Designing a minibinder for the Selenomonas protease Prp

The binder covers a largely helical surface of Prp, a ribosomal-processing cysteine protease from Selenomonas. Alanines and other nonpolar residues make up much of this patch, alongside aromatic and charged side chains. The binder has 71 residues and meets the target with its first two helices and nearby loops. All structures and binding effects here are computed predictions, not experimental measurements.

Target sequence: MVRYRFTERRGRAYMRITGHASEDGAPAGQNIVCAAISAVADMVYAGCTHFDKSAEVKEAAGDMFVSCRLMAETRGIMQAARLELSRIEEKYPYCFEGGLRNEGQDDQAL

Starting binder: MSLTEAEFRQILSAFASEIRRFDDETLLRFFRRLERRSEDGELVDVLRRFLAENIGRDPATVDAIAERALA

The predicted pose of the binder on its target:
């Protein structure tokens, strides 16, 4: 399962995405979610390093992280990423662990 | 398993205003990251078309950047 967090602190913006959306034998939807999350992360990496040359990027298996200065441009990138990950989560709620869980778990049978 | 074109275009559209401000070097880095995730260059082709059609960049310039990412 995937967990994501966006924070702003002391003039810096942070994105962290942890976990895995897919497993061995996972349904095609879960594989798509992993690819979608990676695409969002790639955009954040490219955008934040474009606007802030001091941006810190760390990428490991099951742990994607960006830290950069908080400015209009990097806030815009982080905000778009957060909303897009939220949209993906609404479509594939079983792939995510959630502090911001919606009612999708209880409503899947509808 | 690869991301569908429709899903990837949705993601690109969410970042369109930021993408418009990228320079050629930033686009090259983005193409290179995408290349590592795309088996037949499918997502690279989607990005190439998005930049030309939706962002309005010069297609020849976009193609040159995409080719450099393959090298």
């Amino acid at each position: 399962m995937v967990r994501y967090r966006f924070t702003e602190r002391r003039g810096r913006a942070y994105m962290r995405i942890t976990g895995h959306a897919s497993e061995d034998g996972a349904p095609a939807g879960q594989n798509i979610v992993c690819a979608a999350i990676s695409a969002v992360a790639d955009m954040v990496y490219a955008g934040c390093t474009h606007f802030d040359k001091s941006a810190e990027v760390k990428e490991a298996a099951g742990d994607m992280f960006v830290s950069c200065r908080l400015m209009a441009e990097t806030r815009g990138i982080m905000q778009a990423a957060r909303l897009e990950l939220s949209r993906i989560e609404e479509k594939y709620p079983y792939c995510f662990e959630g502090g911001l869980r919606n009612e999708g778990q209880d409503d899947q049978a509808l | 398993m690869s991301l569908t074109e429709a899903e990837f275009r949705q993601i690109l559209s969410a970042f369109a205003s930021e993408i418009r401000r990228f320079d050629d070097e930033t686009l090259l880095r983005f193409f290179r990251r995408l290349e590592r995730r795309s088996e037949d260059g499918e997502l690279v082709d989607v990005l190439r078309r998005f930049l030309a059609e939706n962002i309005g960049r010069d297609p020849a310039t976009v193609d040159a950047i995409a080719e450099r990412a393959l090298a």

Each candidate makes mutations in the template, meaning the best binder so far.

1. Q: Does Met1Phe with Ile19Phe give better affinity than the template has? A: No, predicted affinity is much poorer. At the binder's N-terminus, Met1 touches target Ala28, Asn31 and Ile32, whereas Phe1 reaches only Ala35. In helix 1, Phe19 keeps isoleucine's contact with target Met43, but binder Arg21 loses its backbone hydrogen bond to target His50. The rigid rings may disturb the wider fit.

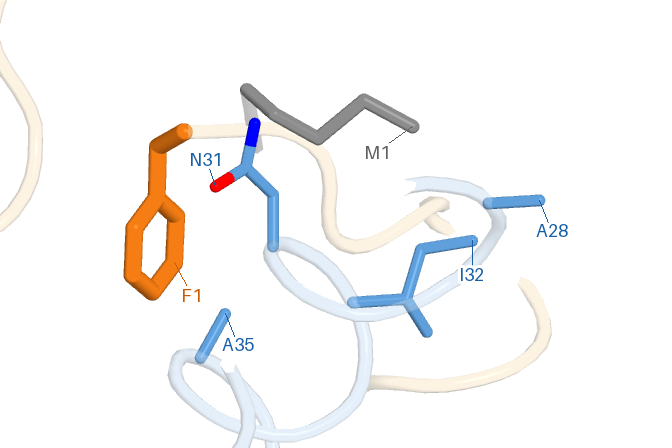
Met1Phe, with the old side chain gray, the new one orange, and target Ala28, Asn31, Ile32 and Ala35 blue. In every panel, a dashed line is a polar contact in that particular model; a bond that most other predictions lack is treated as absent in the text.

2. Q: Would you keep the Gln10His candidate or drop it? A: Either way; modelled binding hardly shifts, and the template stays. In helix 1, histidine lies against target Arg87 as glutamine does and adds a hydrogen bond to it. That bond may merely replace one with water.

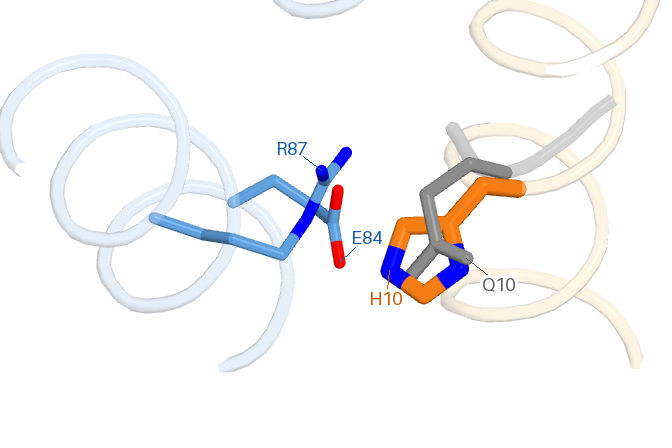
Gln10His beside target Glu84 and Arg87.

3. Q: How does binding shift, if at all, with Leu3Phe and Phe22Tyr? A: It shifts sharply downward in the prediction. Both are loop residues: Leu3 rests on target Ala35 and Ala36, and Phe22 on target Met43, Ala46, Gly47 and His50. The candidate cannot be placed reliably, so crowding by the new ring or hydroxyl is only a guess.

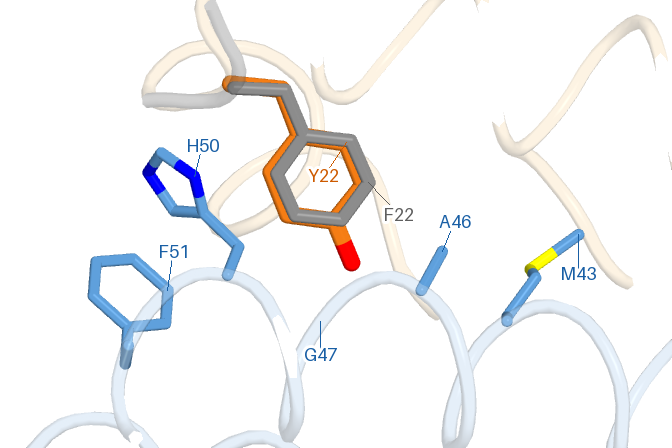
Phe22Tyr with target Met43, Ala46, Gly47, His50 and Phe51.

4. Q: Should Glu18Leu with Thr26His be considered a gain-of-binding candidate? A: No, it is predicted to lose a great deal of binding. Position 18, in helix 1, moves from target Ile77 to Met43. In helix 2, His26 still touches target Ala46 and His50 but lacks threonine's hydrogen bond to His50. Binder Ile11 also leaves target Val40. Either mutation could be responsible.

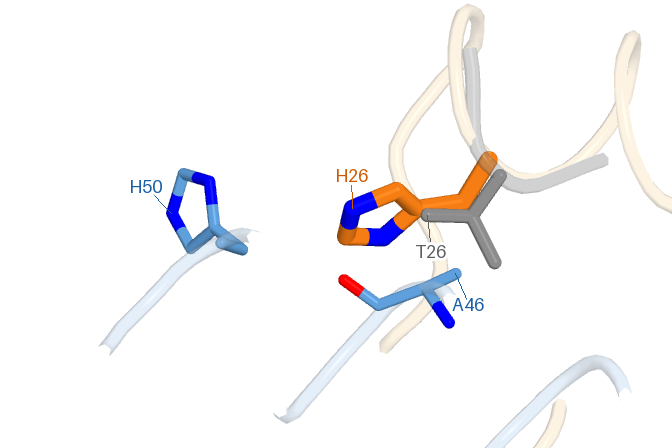
Thr26His near target Ala46 and His50, with the old binder laid onto the new pose.

5. Q: Does the candidate with Phe22Val and Arg37Asn lose affinity? A: Yes, the computed loss is large. Valine removes the loop's ring from beside target Gly47 and His50. In helix 2, neutral asparagine cannot replace the salt bridges from Arg37 to target Asp42 and Glu59. Both changes plausibly hurt, but no dependable pose shows the new contacts.

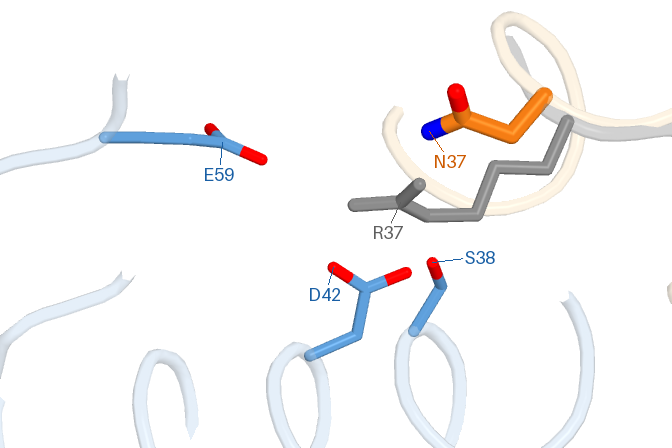
Arg37Asn laid onto the template's pose, near target Ser38, Asp42 and Glu59.

6. Q: How does Ser38Ile affect recognition of the target? A: Predicted recognition suffers badly. The binder's Ser38 sits in a loop with no lasting target contact, and the candidate's placement is uncertain. Contacts do not explain this result; perhaps the loop accommodates a branched, nonpolar residue poorly.

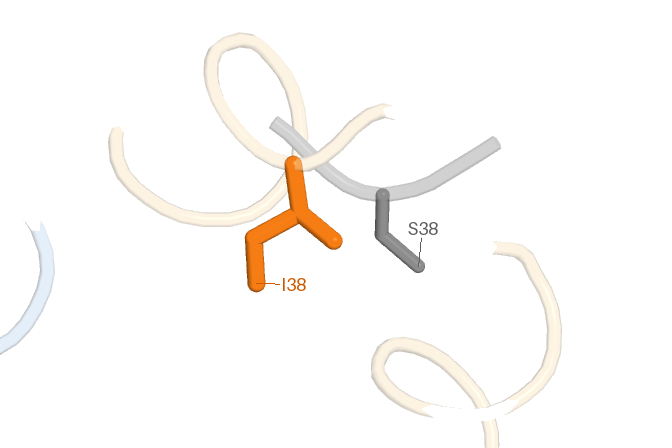
Ser38Ile laid onto the template's pose, with no target residue close enough to draw.

7. Q: Does Glu18Gln with Arg33Lys give better affinity than the template has? A: Yes, predicted affinity is better, and this becomes the template. Gln18 keeps the contact with target Ile77 and adds a hydrogen bond to the backbone of target Gly76, plausibly because an amide can donate where a carboxylate cannot. In helix 2, Lys33 preserves arginine's salt bridges to target Asp42 and Glu59, although binder Arg37 loses its own to Glu59. Neither mutation can take sole credit.

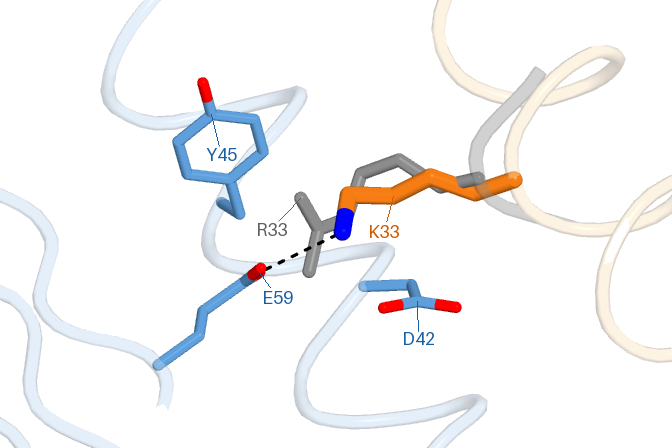
Arg33Lys with target Asp42, Tyr45 and Glu59.

8. Q: Would you keep or drop the candidate with Gln18Phe and Phe22Leu? A: Drop it; modelled binding suffers greatly. Phe18 touches target Gly76 and Ile77 but gives up the backbone hydrogen bond. Leu22 retains target His50 while losing Met43 and Gly47. Thinner packing at the loop may be the cost, though the paired mutations leave that open.

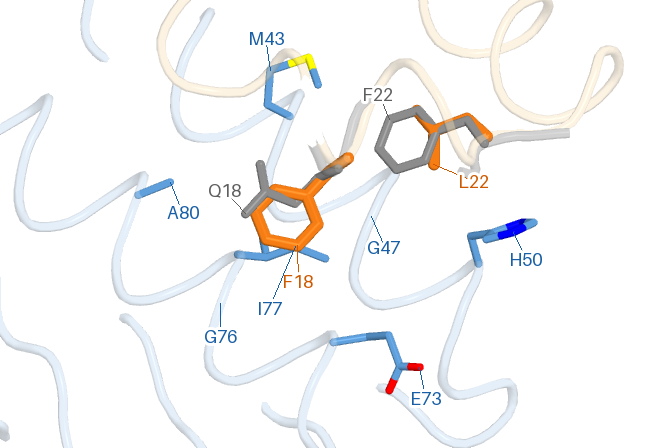
Phe22Leu and Gln18Phe among target Met43, Gly47, His50, Gly76 and Ile77.

9. Q: How does binding shift, if at all, with Phe8Ser and Phe30Trp? A: Computed binding shifts far downward. In the template, Phe8 of helix 1 covers target Ala39, and Phe30 of helix 2 lies against target Asp42 and Met43. Serine removes nonpolar surface and tryptophan may be too bulky, but there is no trustworthy pose to check either idea.

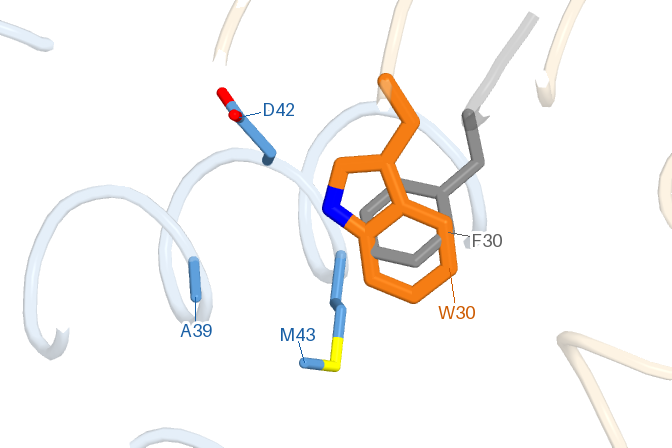
Phe30Trp beside target Ala39, Asp42 and Met43.

10. Q: Should Phe22Ser be considered a gain-of-binding mutation? A: No, it loses binding heavily in the prediction. The template's ring meets target Met43, Gly47 and His50, while the serine candidate finds no reliable placement. This lone mutation shows that position 22 matters, probably because a small polar group cannot cover that surface.

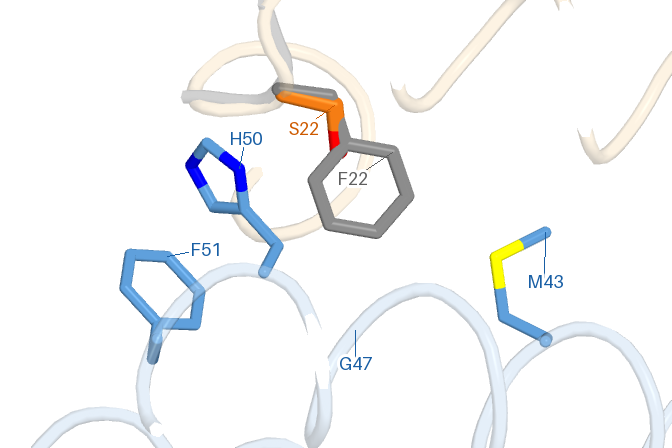
Phe22Ser laid onto the template's pose, near target Met43, Gly47, His50 and Phe51.

11. Q: Does the candidate with Met1Ile and Ile11Met lose affinity? A: Yes, predicted affinity is lost. Position 1 moves from target Ala35, its partner in this template, to Asn31. In helix 1, Met11 keeps target Glu84 but trades Ala36 and Val40 for Ala39, and binder Phe15 also leaves Val40. Branched isoleucine may fill this nonpolar spot better than flexible methionine, though position 1 could contribute.

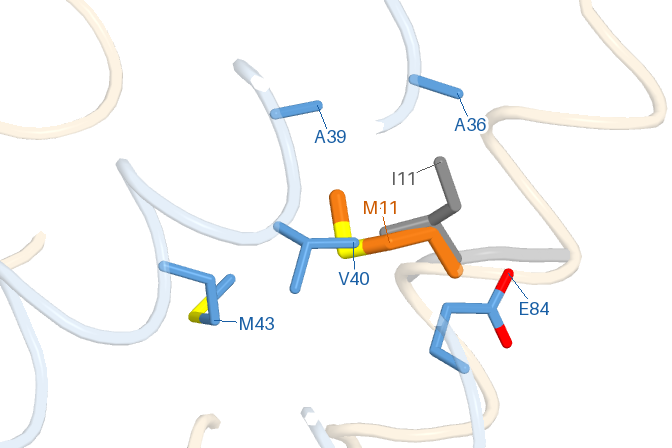
Ile11Met among target Ala36, Ala39, Val40, Met43 and Glu84.

12. Q: What does Leu3Val do to recognition of the target? A: Modelled recognition suffers. Leu3 reaches from the N-terminal loop to target Ala35 and Ala36, whereas Val3 touches Ile32 instead. Valine seems too short to cover the alanines, and a salt bridge gained between binder Glu7 and target Arg87 does not compensate.

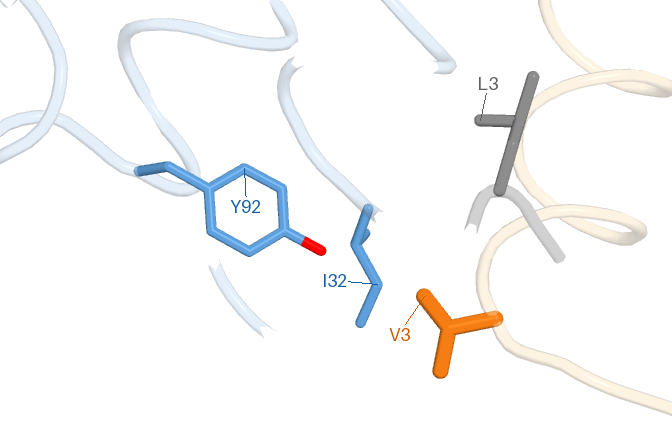
Leu3Val near target Ile32 and Tyr92, with the old binder laid onto the new pose.

13. Q: Does Thr26Asn give better affinity than the template has? A: No, computed affinity is far poorer. Thr26 nestles against target Ala46 and hydrogen-bonds to His50; where asparagine would sit is unresolved. Like histidine earlier, it is polar but lacks threonine's compact pairing of hydroxyl and methyl, which may be what suits this spot.

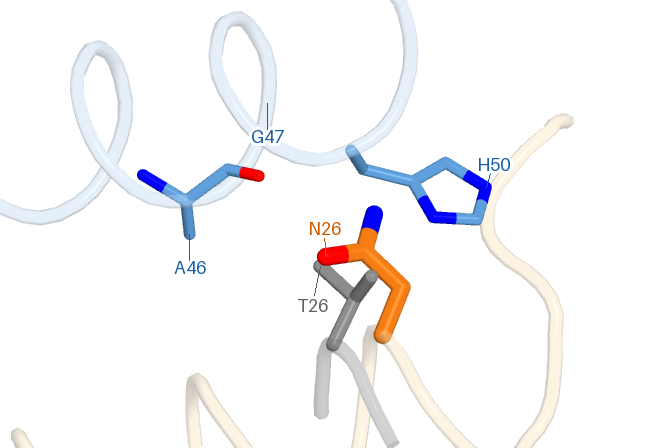
Thr26Asn beside target Ala46, Gly47 and His50.

14. Q: Would you keep the Phe30Leu candidate or drop it? A: Keep it; predicted binding improves, making this the template. Leucine touches target Asp42 and Met43 just as phenylalanine does. Packing around Met43 rearranges, with binder Leu12 arriving and Ile19 and Phe22 withdrawing. The smaller side chain may let the helices settle better, although the contacts alone do not establish why.

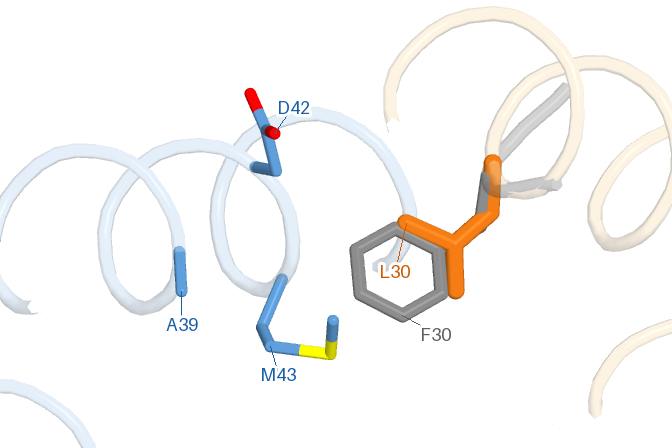
Phe30Leu beside target Ala39, Asp42 and Met43.

15. Q: How does binding shift, if at all, with Gln10His and Gln18Phe? A: It shifts upward in the prediction, and both mutations enter the template. His10 keeps the hydrogen bond that glutamine now makes to target Glu84 and adds one to Arg87. Phe18 gives up the bond to target Gly76 but spreads across Phe51, Glu73, Gly76 and Ile77. Since Gln10His alone is neutral on an earlier template, the ring is the likelier contributor. That also points toward Phe22Leu as the trouble in candidate 8, though the templates differ.

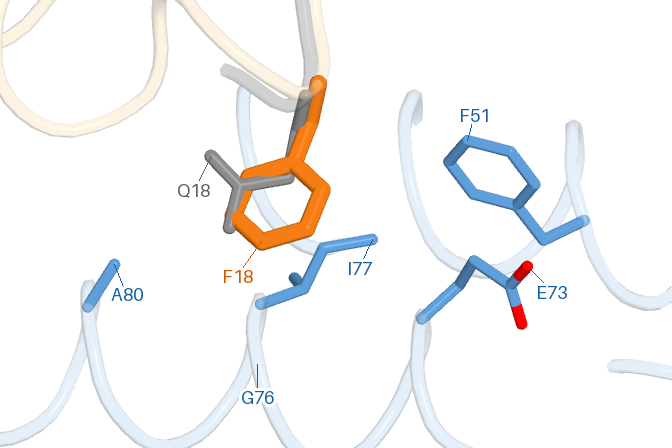
Gln18Phe with target Phe51, Glu73, Gly76, Ile77 and Ala80.

16. Q: Should His10Asn with Phe18Tyr be considered a gain-of-binding candidate? A: No, the modelled effect is about neutral, so the template stays. Tyr18 touches the same target residues as phenylalanine, while Asn10 loses the bonds to target Glu84 and Arg87. This suggests that either ring serves and that those bonds add little, unless opposing effects cancel.

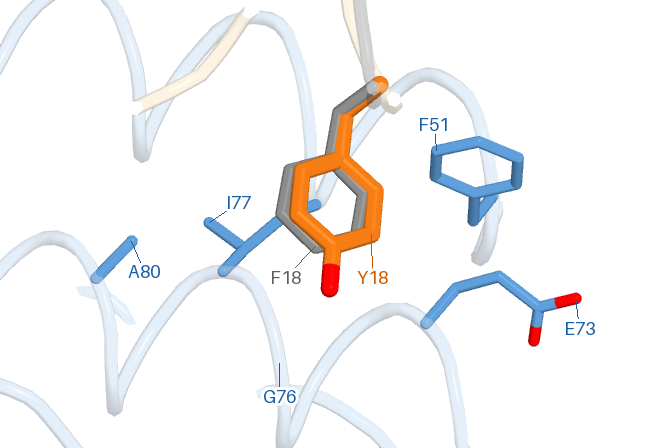
Phe18Tyr with target Phe51, Glu73, Gly76, Ile77 and Ala80.

17. Q: Does the Phe22Val candidate lose affinity? A: Yes, predicted affinity falls steeply. Phe22 here covers target Ala46, Gly47 and His50, but valine reaches only His50. Binder Phe18 exchanges target Glu73 and Gly76 for Met43 and Ala46, and binder Arg21 loses its backbone hydrogen bond to His50. The loop's ring appears to help position its neighbours too.

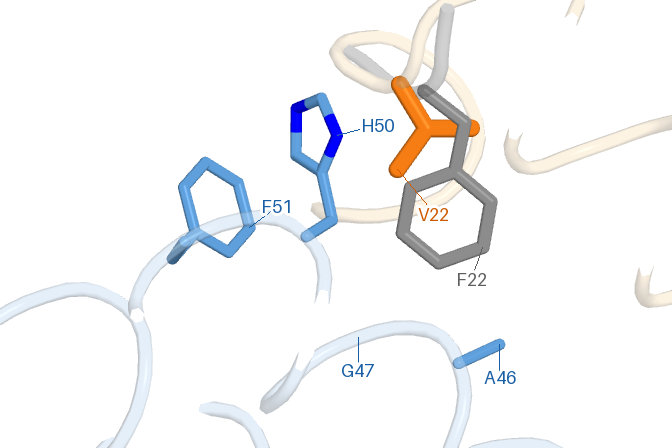
Phe22Val beside target Ala46, Gly47, His50 and Phe51.

The best design is candidate 15, which is predicted to bind far better than the starting binder. It carries Gln10His, Glu18Phe (by way of glutamine), Phe30Leu and Arg33Lys.

Final binder: MSLTEAEFRHILSAFASFIRRFDDETLLRLFRKLERRSEDGELVDVLRRFLAENIGRDPATVDAIAERALA

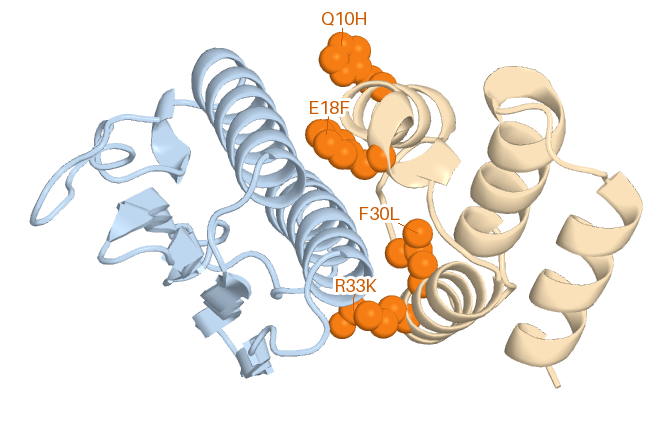
The final complex, with the target pale blue, the binder pale orange and side chains that differ from the start as orange spheres.

For this target, the predictions favor closely fitted nonpolar side chains. Binder Leu3, Phe8 and Ile11 cover the target's alanine-rich stretch from Ala35 to Val40, while binder Leu12, Phe15 and Leu30 gather around target Met43. Leucine is favored over phenylalanine at position 30. Position 18 appears to suit phenylalanine or tyrosine, lying against target Phe51 and Ile77. Beside target His50, the predictions strongly favor phenylalanine at 22 and threonine at 26.

Positive binder residues meet the target's acids: Arg21 pairs with Glu73, Lys33 with Asp42 and Glu59, and Arg37 with Asp42, although no candidate isolates their value. Position 10 seems tolerant of several polar residues.

The predictions argue against shrinking binder Phe22 or Leu3, replacing Thr26, or putting isoleucine at the binder's Ser38, even though that serine has no steady target contact. Larger rings at positions 1, 3, 19 and 30, and tyrosine at 22, also call for caution, but that evidence comes only from paired mutations.